Engineer: A tyrosine lying between two closely spaced cysteines marks this site on the target, a glutaredoxin domain-containing protein. The binder is a nanobody, numbered sequentially rather than by an antibody scheme.

Target: MNFTVYSKDGCPYCDRIKQVLTLAKLQHVVYDLNTDFNRQEFYEEFGNGATFPQVTCNGKKLGGCTDTVHYLREHNFV

Starting nanobody: QVQLQESGGGLVQPGGSLRLSCAASGRSFSGYDWSWFRQAPGKEREFVATAMAVLDATFYADSVQGRFTVSRDNAKNTVYLQMNSLKPEDTAVYYCAIEDTSLGRDEPDYWGQGTQVTVSS

Here is the predicted structure of the unmutated complex.
């Protein structure tokens, strides 16, 4: 299982989900805004008006930090 | 009905300490994430700390890391914020908040009324 976190600087929920995945010992990669992608690419992928973070698992879009924590609890990873 | 009530704010000198409390009523929140936010005059509300229900995890804004400690007492339905080494830039109204992870939003669902913390000589 591979999680991908689309993140930006100054984003507490971004930092929170990264820490949750680390503490849960789940493999993940972090893509940073303006390093690994830009806002146009972000909105094309996640929709106009999408907010940070966005998380995928094996390509499936989970949503933000809150949605991802819910997913982890539902599947007993936490 | 859910209510969050902060207490413990006040005036303190730089380098001092305060302990904030936030008591919830109406239901148990032992399975929820508890957060602290603050808002200084003329500024946007900013995140301070979270005590998550899962993994006993805590998370802090960079500006308070190492100085503030969040904790919870589920039996008292209460969260605490221990603030040490206080600085004038910590002056703000501090808000307790509760986040329901099942609602699918990256934002708190319940807010307290706030307690003033003033750090000044």
């Amino acid at each position: 299982m591979n999680f991908t976190v689309y993140s930006k600087d100054g984003c507490p929920y971004c930092d929170r989900i990264k820490q949750v995945l680390t503490l849960a010992k789940l493999q993940h990669v972090v893509y940073d805004l303006n390093t690994d992608f830009n806002r146009q690419e972000f909105y094309e992928e996640f929709g106009n008006g999408a907010t940070f973070p966005q998380v995928t698992c094996n390509g499936k879009k989970l949503g933000g930090c809150t949605d991802t924590v819910h997913y982890l609890r539902e599947h007993n990873f936490v | 009905q859910v209510q969050l009530q902060e207490s413990g704010g006040g005036l303190v000198q730089p380098g001092g300490s305060l302990r904030l409390s936030c008591a919830a009523s109406g239901r148990s929140f032992s399975g929820y994430d508890w957060s602290w936010f603050r808002q200084a005059p003329g500024k946007e509300r900013e995140f301070v700390a979270t005590a998550m229900a899962v993994l006993d995890a805590t998370f802090y804004a960079d500006s308070v890391q190492g100085r503030f400690t969040v904790s919870r007492d589920n039996a008292k339905n209460t969260v605490y914020l221990q603030m040490n080494s206080l600085k004038p830039e910590d002056t703000a109204v501090y808000y307790c908040a509760i986040e329901d992870t099942s609602l699918g939003r990256d934002e708190p669902d319940y807010w307290g009324q706030g307690t003033q913390v003033t750090v000044s000589s």

How do they meet?

Analyst: The structures and binding effects here are all predicted, and none is measured. That tyrosine, target Y13, meets CDR3, where binder E99 hydrogen-bonds to it and forms a salt bridge with target R16. Binder D106 rests against target Y13 and C65, hydrogen-bonding to the C65 and T66 backbone and the T66 side chain. In CDR2, M52, V54 and L55 cover a largely nonpolar target patch that includes V20, L23, A24 and V78.

Engineer: Each step alters the binder, working from the best design so far. What do R105→L and D106→I do in CDR3?

Analyst: The variant is predicted to bind worse. Binder R105 bonded to target T66 through its backbone, while D106 offered a carboxylate that isoleucine lacks. Losing it is a plausible cause, but there is no reliable pose to show new contacts.

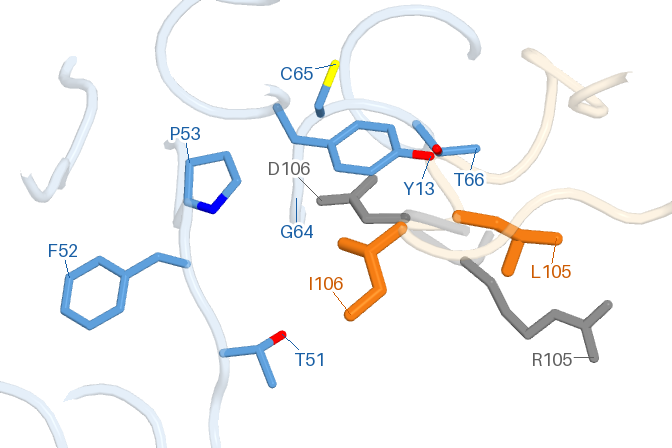
D106→I and R105→L laid onto the earlier pose, with old side chains gray, new ones orange, and target residues, including Y13, C65 and T66, blue. In every panel, a dashed line is a polar contact in that particular model; the description keeps to bonds found in a majority of the models.

Engineer: What about F59→Y in CDR2 with D106→N?

Analyst: The calculation disfavors the pair. Binder F59, which lay against target D15, gains a hydroxyl. Asparagine keeps the size of D106 but loses a charge that probably suits the helix beginning at target C65 and T66. The new contacts are uncertain, and either substitution could be responsible.

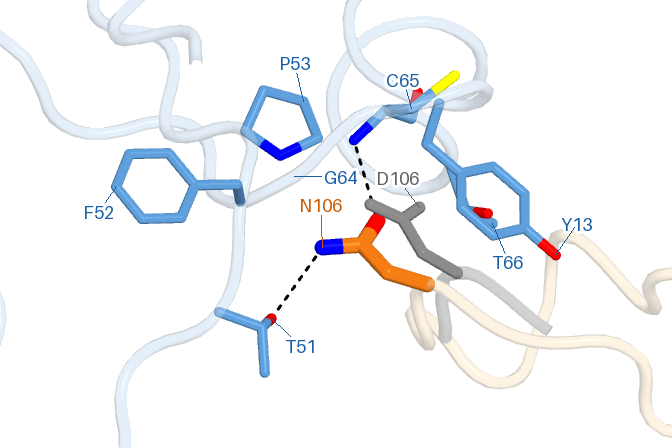
D106→N beside target Y13, G64, C65 and T66.

Engineer: And F59→K with S102→Y and E107→R in CDR3?

Analyst: Predicted binding is worse. Binder F59 met target D15, S102 grazed H70, and the E107 backbone bonded to Y13. The variant shifts both charge and bulk and cannot be placed reliably, so the cause stays open.

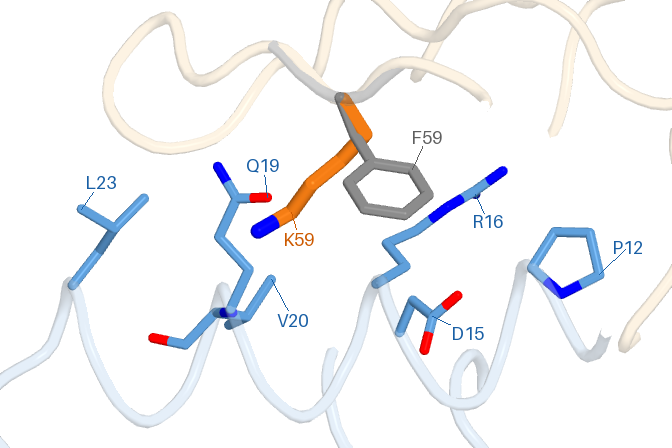
F59→K laid onto the earlier pose near target D15, R16 and Q19.

Engineer: How do L55→T in CDR2 and G104→R in CDR3 fare?

Analyst: They are disfavored by the calculation. Binder L55 sat against target L23, A24 and V78, which a shorter, polar threonine should cover less well. Arginine adds bulk where G104 skimmed target T66 and D67. Both explanations are inferences, since the variant's position is unresolved.

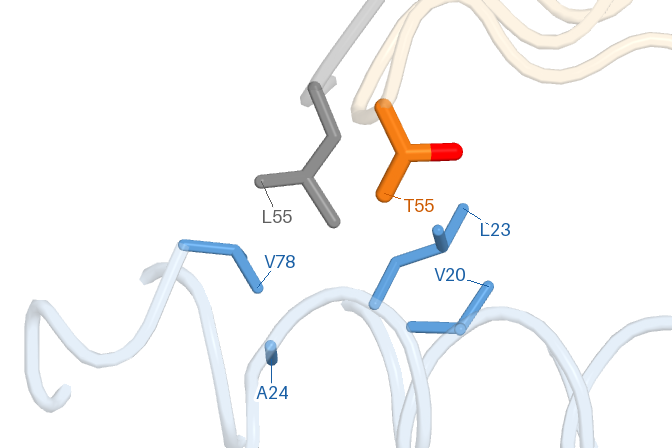
L55→T among target V20, L23, A24 and V78.

Engineer: Suppose CDR3 takes E99→L and P108→L.

Analyst: That design is predicted to bind worse. Leucine cannot reproduce the polar bonds from binder E99 to target Y13 and R16, whereas P108 only brushed Y13. This suggests E99 is the greater loss, though it is not isolated and no dependable pose emerges.

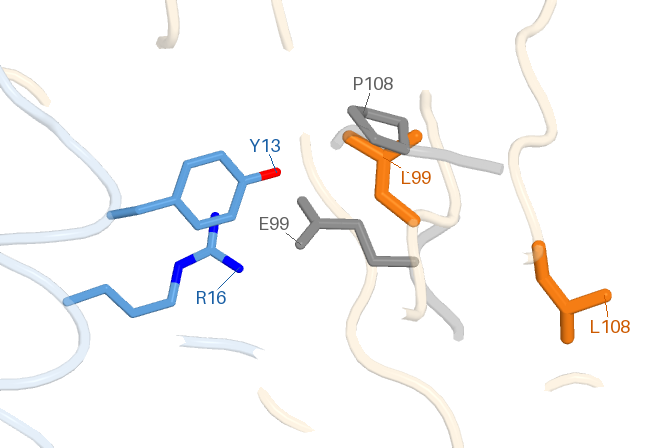
E99→L and P108→L laid onto the earlier pose beside target Y13 and R16.

Engineer: What does D106→Y do alone?

Analyst: It is disfavored by the calculation, so the starting nanobody remains the best design so far. The tyrosine's contacts are unclear, but a large neutral ring probably cannot replace a compact carboxylate at target C65 and T66. That reading also fits the isoleucine and asparagine variants.

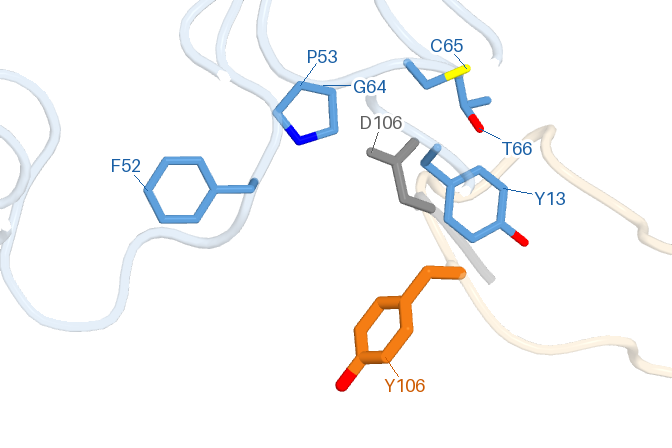
D106→Y near target Y13, F52, C65 and T66.

Engineer: And A53→V in CDR2?

Analyst: This is predicted to bind better and is carried forward. Alanine had no consistent target contact, while valine lightly touches R73. Meanwhile, target R73 loses its hydrogen bond to the binder's G31 backbone and its contact with V54, so the contacts do not readily explain the gain.

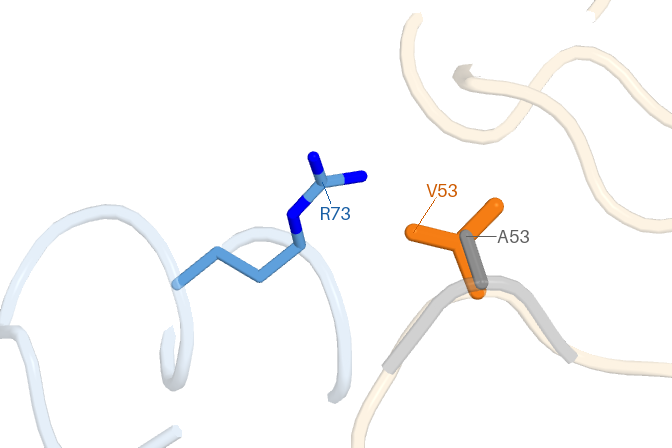
A53→V beside target R73.

Engineer: With V53 in place, what follows from F59→Y, E99→Y and R105→K?

Analyst: Predicted binding is far worse. Beforehand, binder F59 lay against target Q19, the R105 backbone bonded to T66, and E99 engaged Y13 and R16. Tyrosine cannot keep the R16 salt bridge, a likely cost, although no trustworthy arrangement is available to confirm it.

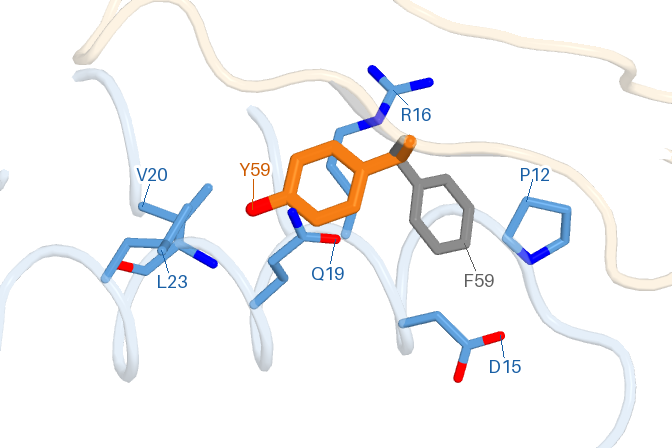
F59→Y laid onto the earlier pose near target R16, Q19 and V20.

Engineer: What about L55→V with D100→L and G104→A in CDR3?

Analyst: The calculation strongly disfavors them. Valine may fall short of target L23, A24 and V78, which leucine reached. Binder D100 and G104 made only glancing contact around target T66, but could influence loop shape. The variant has no settled pose.

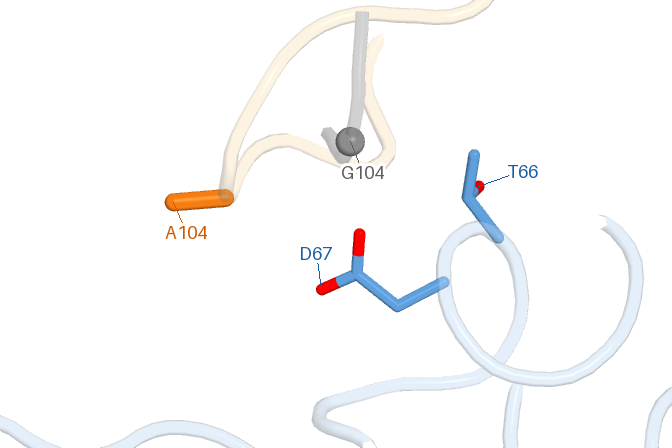
G104→A laid onto the earlier pose beside target T66 and D67.

Engineer: And M52→F, L55→M and G104→Y?

Analyst: Together they are predicted to bind far worse. Binder M52 lay along target R16 and V20, with L55 on the adjoining patch. Both remain nonpolar, so shape may matter, or tyrosine may crowd the space by target T66 and D67. The placement is too uncertain to tell.

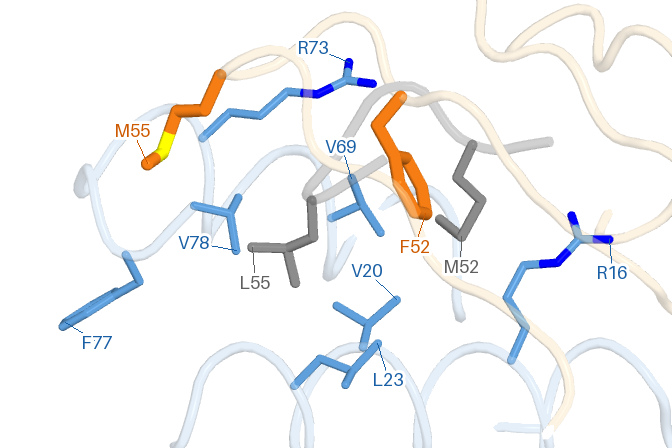
M52→F and L55→M near target R16, V20, L23 and V78.

Engineer: How about L55→G and A57→S in CDR2, plus T101→P in CDR3?

Analyst: This set is heavily disfavored by the calculation. Glycine removes the side chain that covered target L23, A24 and V78. Binder A57 grazed L23, and T101 rested on T66. Lost nonpolar contact is a reasonable guess, but the new geometry is undetermined.

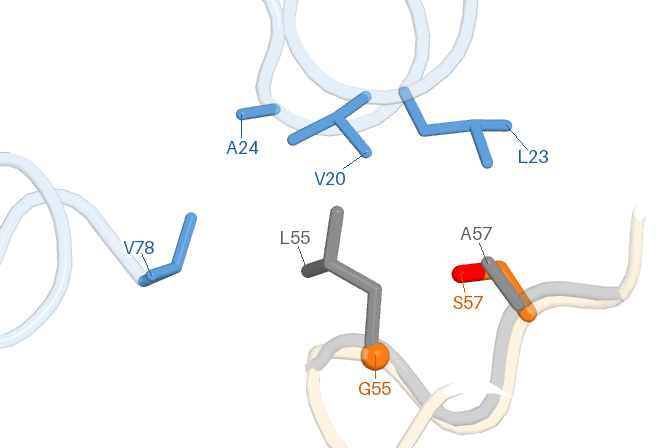
L55→G and A57→S laid onto the earlier pose near target L23, A24 and V78.

Engineer: What does P108→K do by itself?

Analyst: It is predicted to bind far worse, leaving the A53→V variant as the best design so far. Proline's faint contact with target Y13 hardly explains so large an effect, and lysine cannot be located confidently. Proline may help shape the base of CDR3.

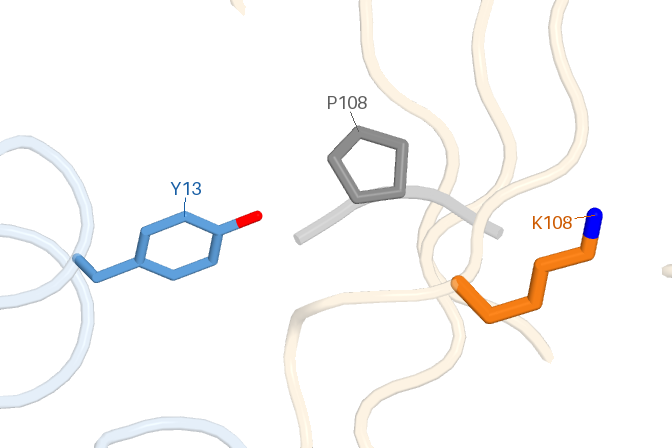
P108→K laid onto the earlier pose beside target Y13.

Engineer: And D100→I with T101→P?

Analyst: The calculation favors this pair, and both are kept. Binder position 100 still only grazes target T66, but P101 extends its position's contact from T66 to D67 and H70. In CDR1, Y32 now meets target H70 and the G31 backbone regains R73, which V53 also presses against. The backbone bonds from binder R105 to T66 and E107 to Y13 disappear. Proline may settle the loop against this helix, though it is not isolated and did not rescue the earlier set containing L55→G.

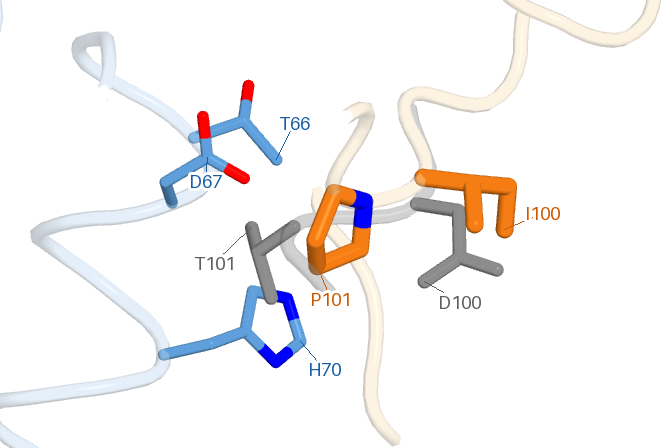
T101→P and D100→I near target T66, D67 and H70, with the old binder laid onto the new pose.

Engineer: What if V54→I in CDR2 accompanies the reversal I100→D?

Analyst: Predicted binding is worse, so neither is kept. Binder position 54 retains target V69 and R73 but trades V78 for V20, and D100 makes no steady contact. Binder R105 recovers its backbone bond to T66, yet Y32 loses H70, V53 loses R73 and P101 loses T66. A looser fit along that helix may explain the result.

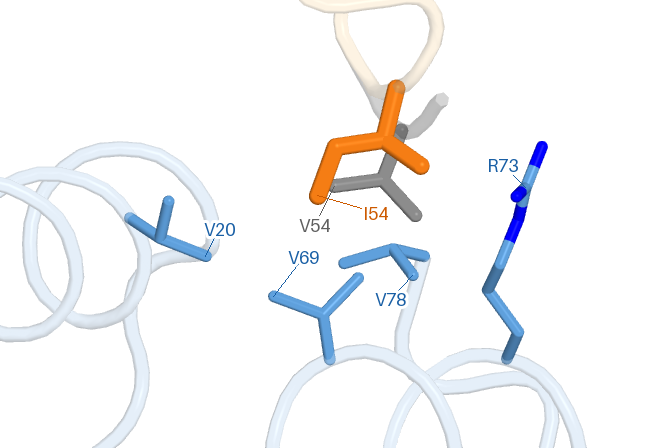
V54→I among target V20, V69, R73 and V78.

Engineer: And Y32→W, V54→I and S102→D?

Analyst: They are strongly disfavored by the calculation. Binder W32 still meets target H70, I54 keeps V69, R73 and V78, and the D102 backbone still bonds to D67. The binder's L103 backbone loses its bond to D67, a modest change for so large an effect. Repulsion between D102 and target D67 might contribute.

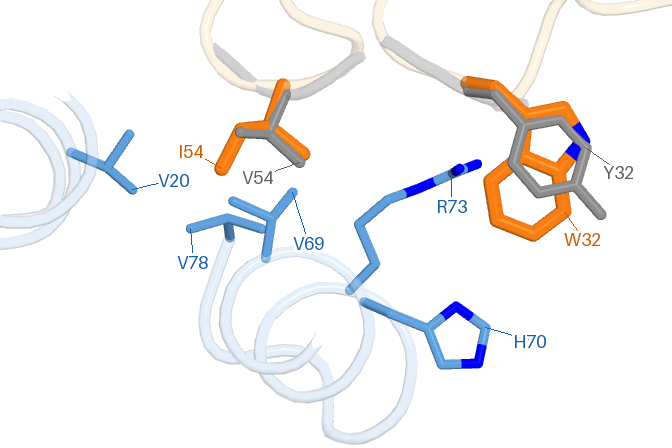
V54→I and Y32→W near target V69, H70, R73 and V78.

Engineer: What about L103→S alone in CDR3?

Analyst: It is predicted to bind worse, and leucine stays. The backbone hydrogen bond to target D67 fades to a light touch, while binder P101 loses D67 and L55 loses A24. Serine has the same backbone groups, so leucine probably helps position the loop.

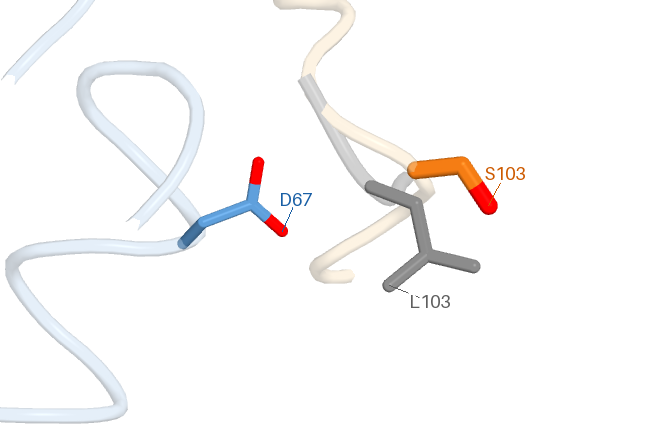
L103→S beside target D67.

Engineer: How do V53→I, I100→T and S102→K fare?

Analyst: They are predicted to bind better and are all kept. Binder I53 reaches target V69 as well as R73, T100 still skims T66, and K102 preserves the backbone bond to D67. Extra nonpolar contact and a positive charge near D67 could both help, but no salt bridge is seen there and no substitution earns the credit alone.

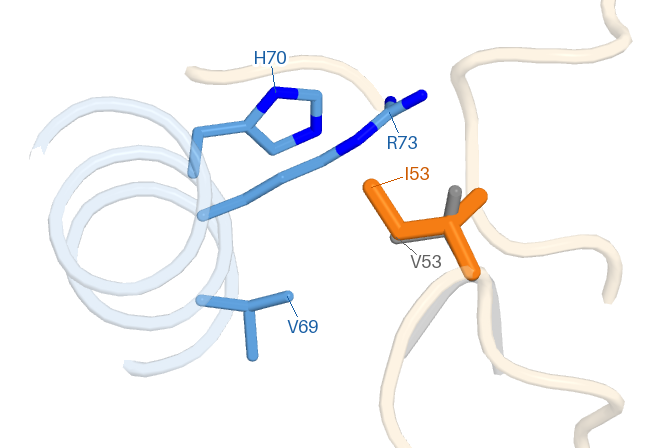
V53→I beside target V69, H70 and R73.

Engineer: Which design is best overall?

Analyst: The one carrying A53→I, D100→T, T101→P and S102→K. It is predicted to bind far better than the start, with moderate confidence in the modelled interface.

Its sequence: QVQLQESGGGLVQPGGSLRLSCAASGRSFSGYDWSWFRQAPGKEREFVATAMIVLDATFYADSVQGRFTVSRDNAKNTVYLQMNSLKPEDTAVYYCAIETPKLGRDEPDYWGQGTQVTVSS

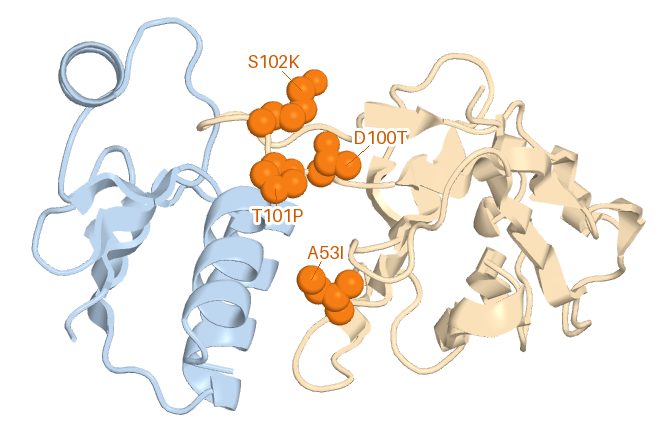
The whole final complex, with the target pale blue, the binder pale orange, and side chains that differ from the start as orange spheres.

Engineer: So what does this target want from a binder?

Analyst: The predictions favor two acidic anchors on the binder: E99 facing target Y13 and R16, and D106 at the helix start formed by C65 and T66. They also favor nonpolar CDR2 side chains, with M52, I53, V54 and L55 covering target V20, L23, A24, V69, R73 and V78. Binder P101 and Y32 lie against target H70, while the backbone of K102, L103 and G104 bonds to D67.

On these predictions, avoid tyrosine at binder position 106, serine at 103 and lysine at 108, each disfavored alone. Replacing E99, L55, F59 or G104, or enlarging V54, also looks unfavorable, though that evidence comes only from combined substitutions.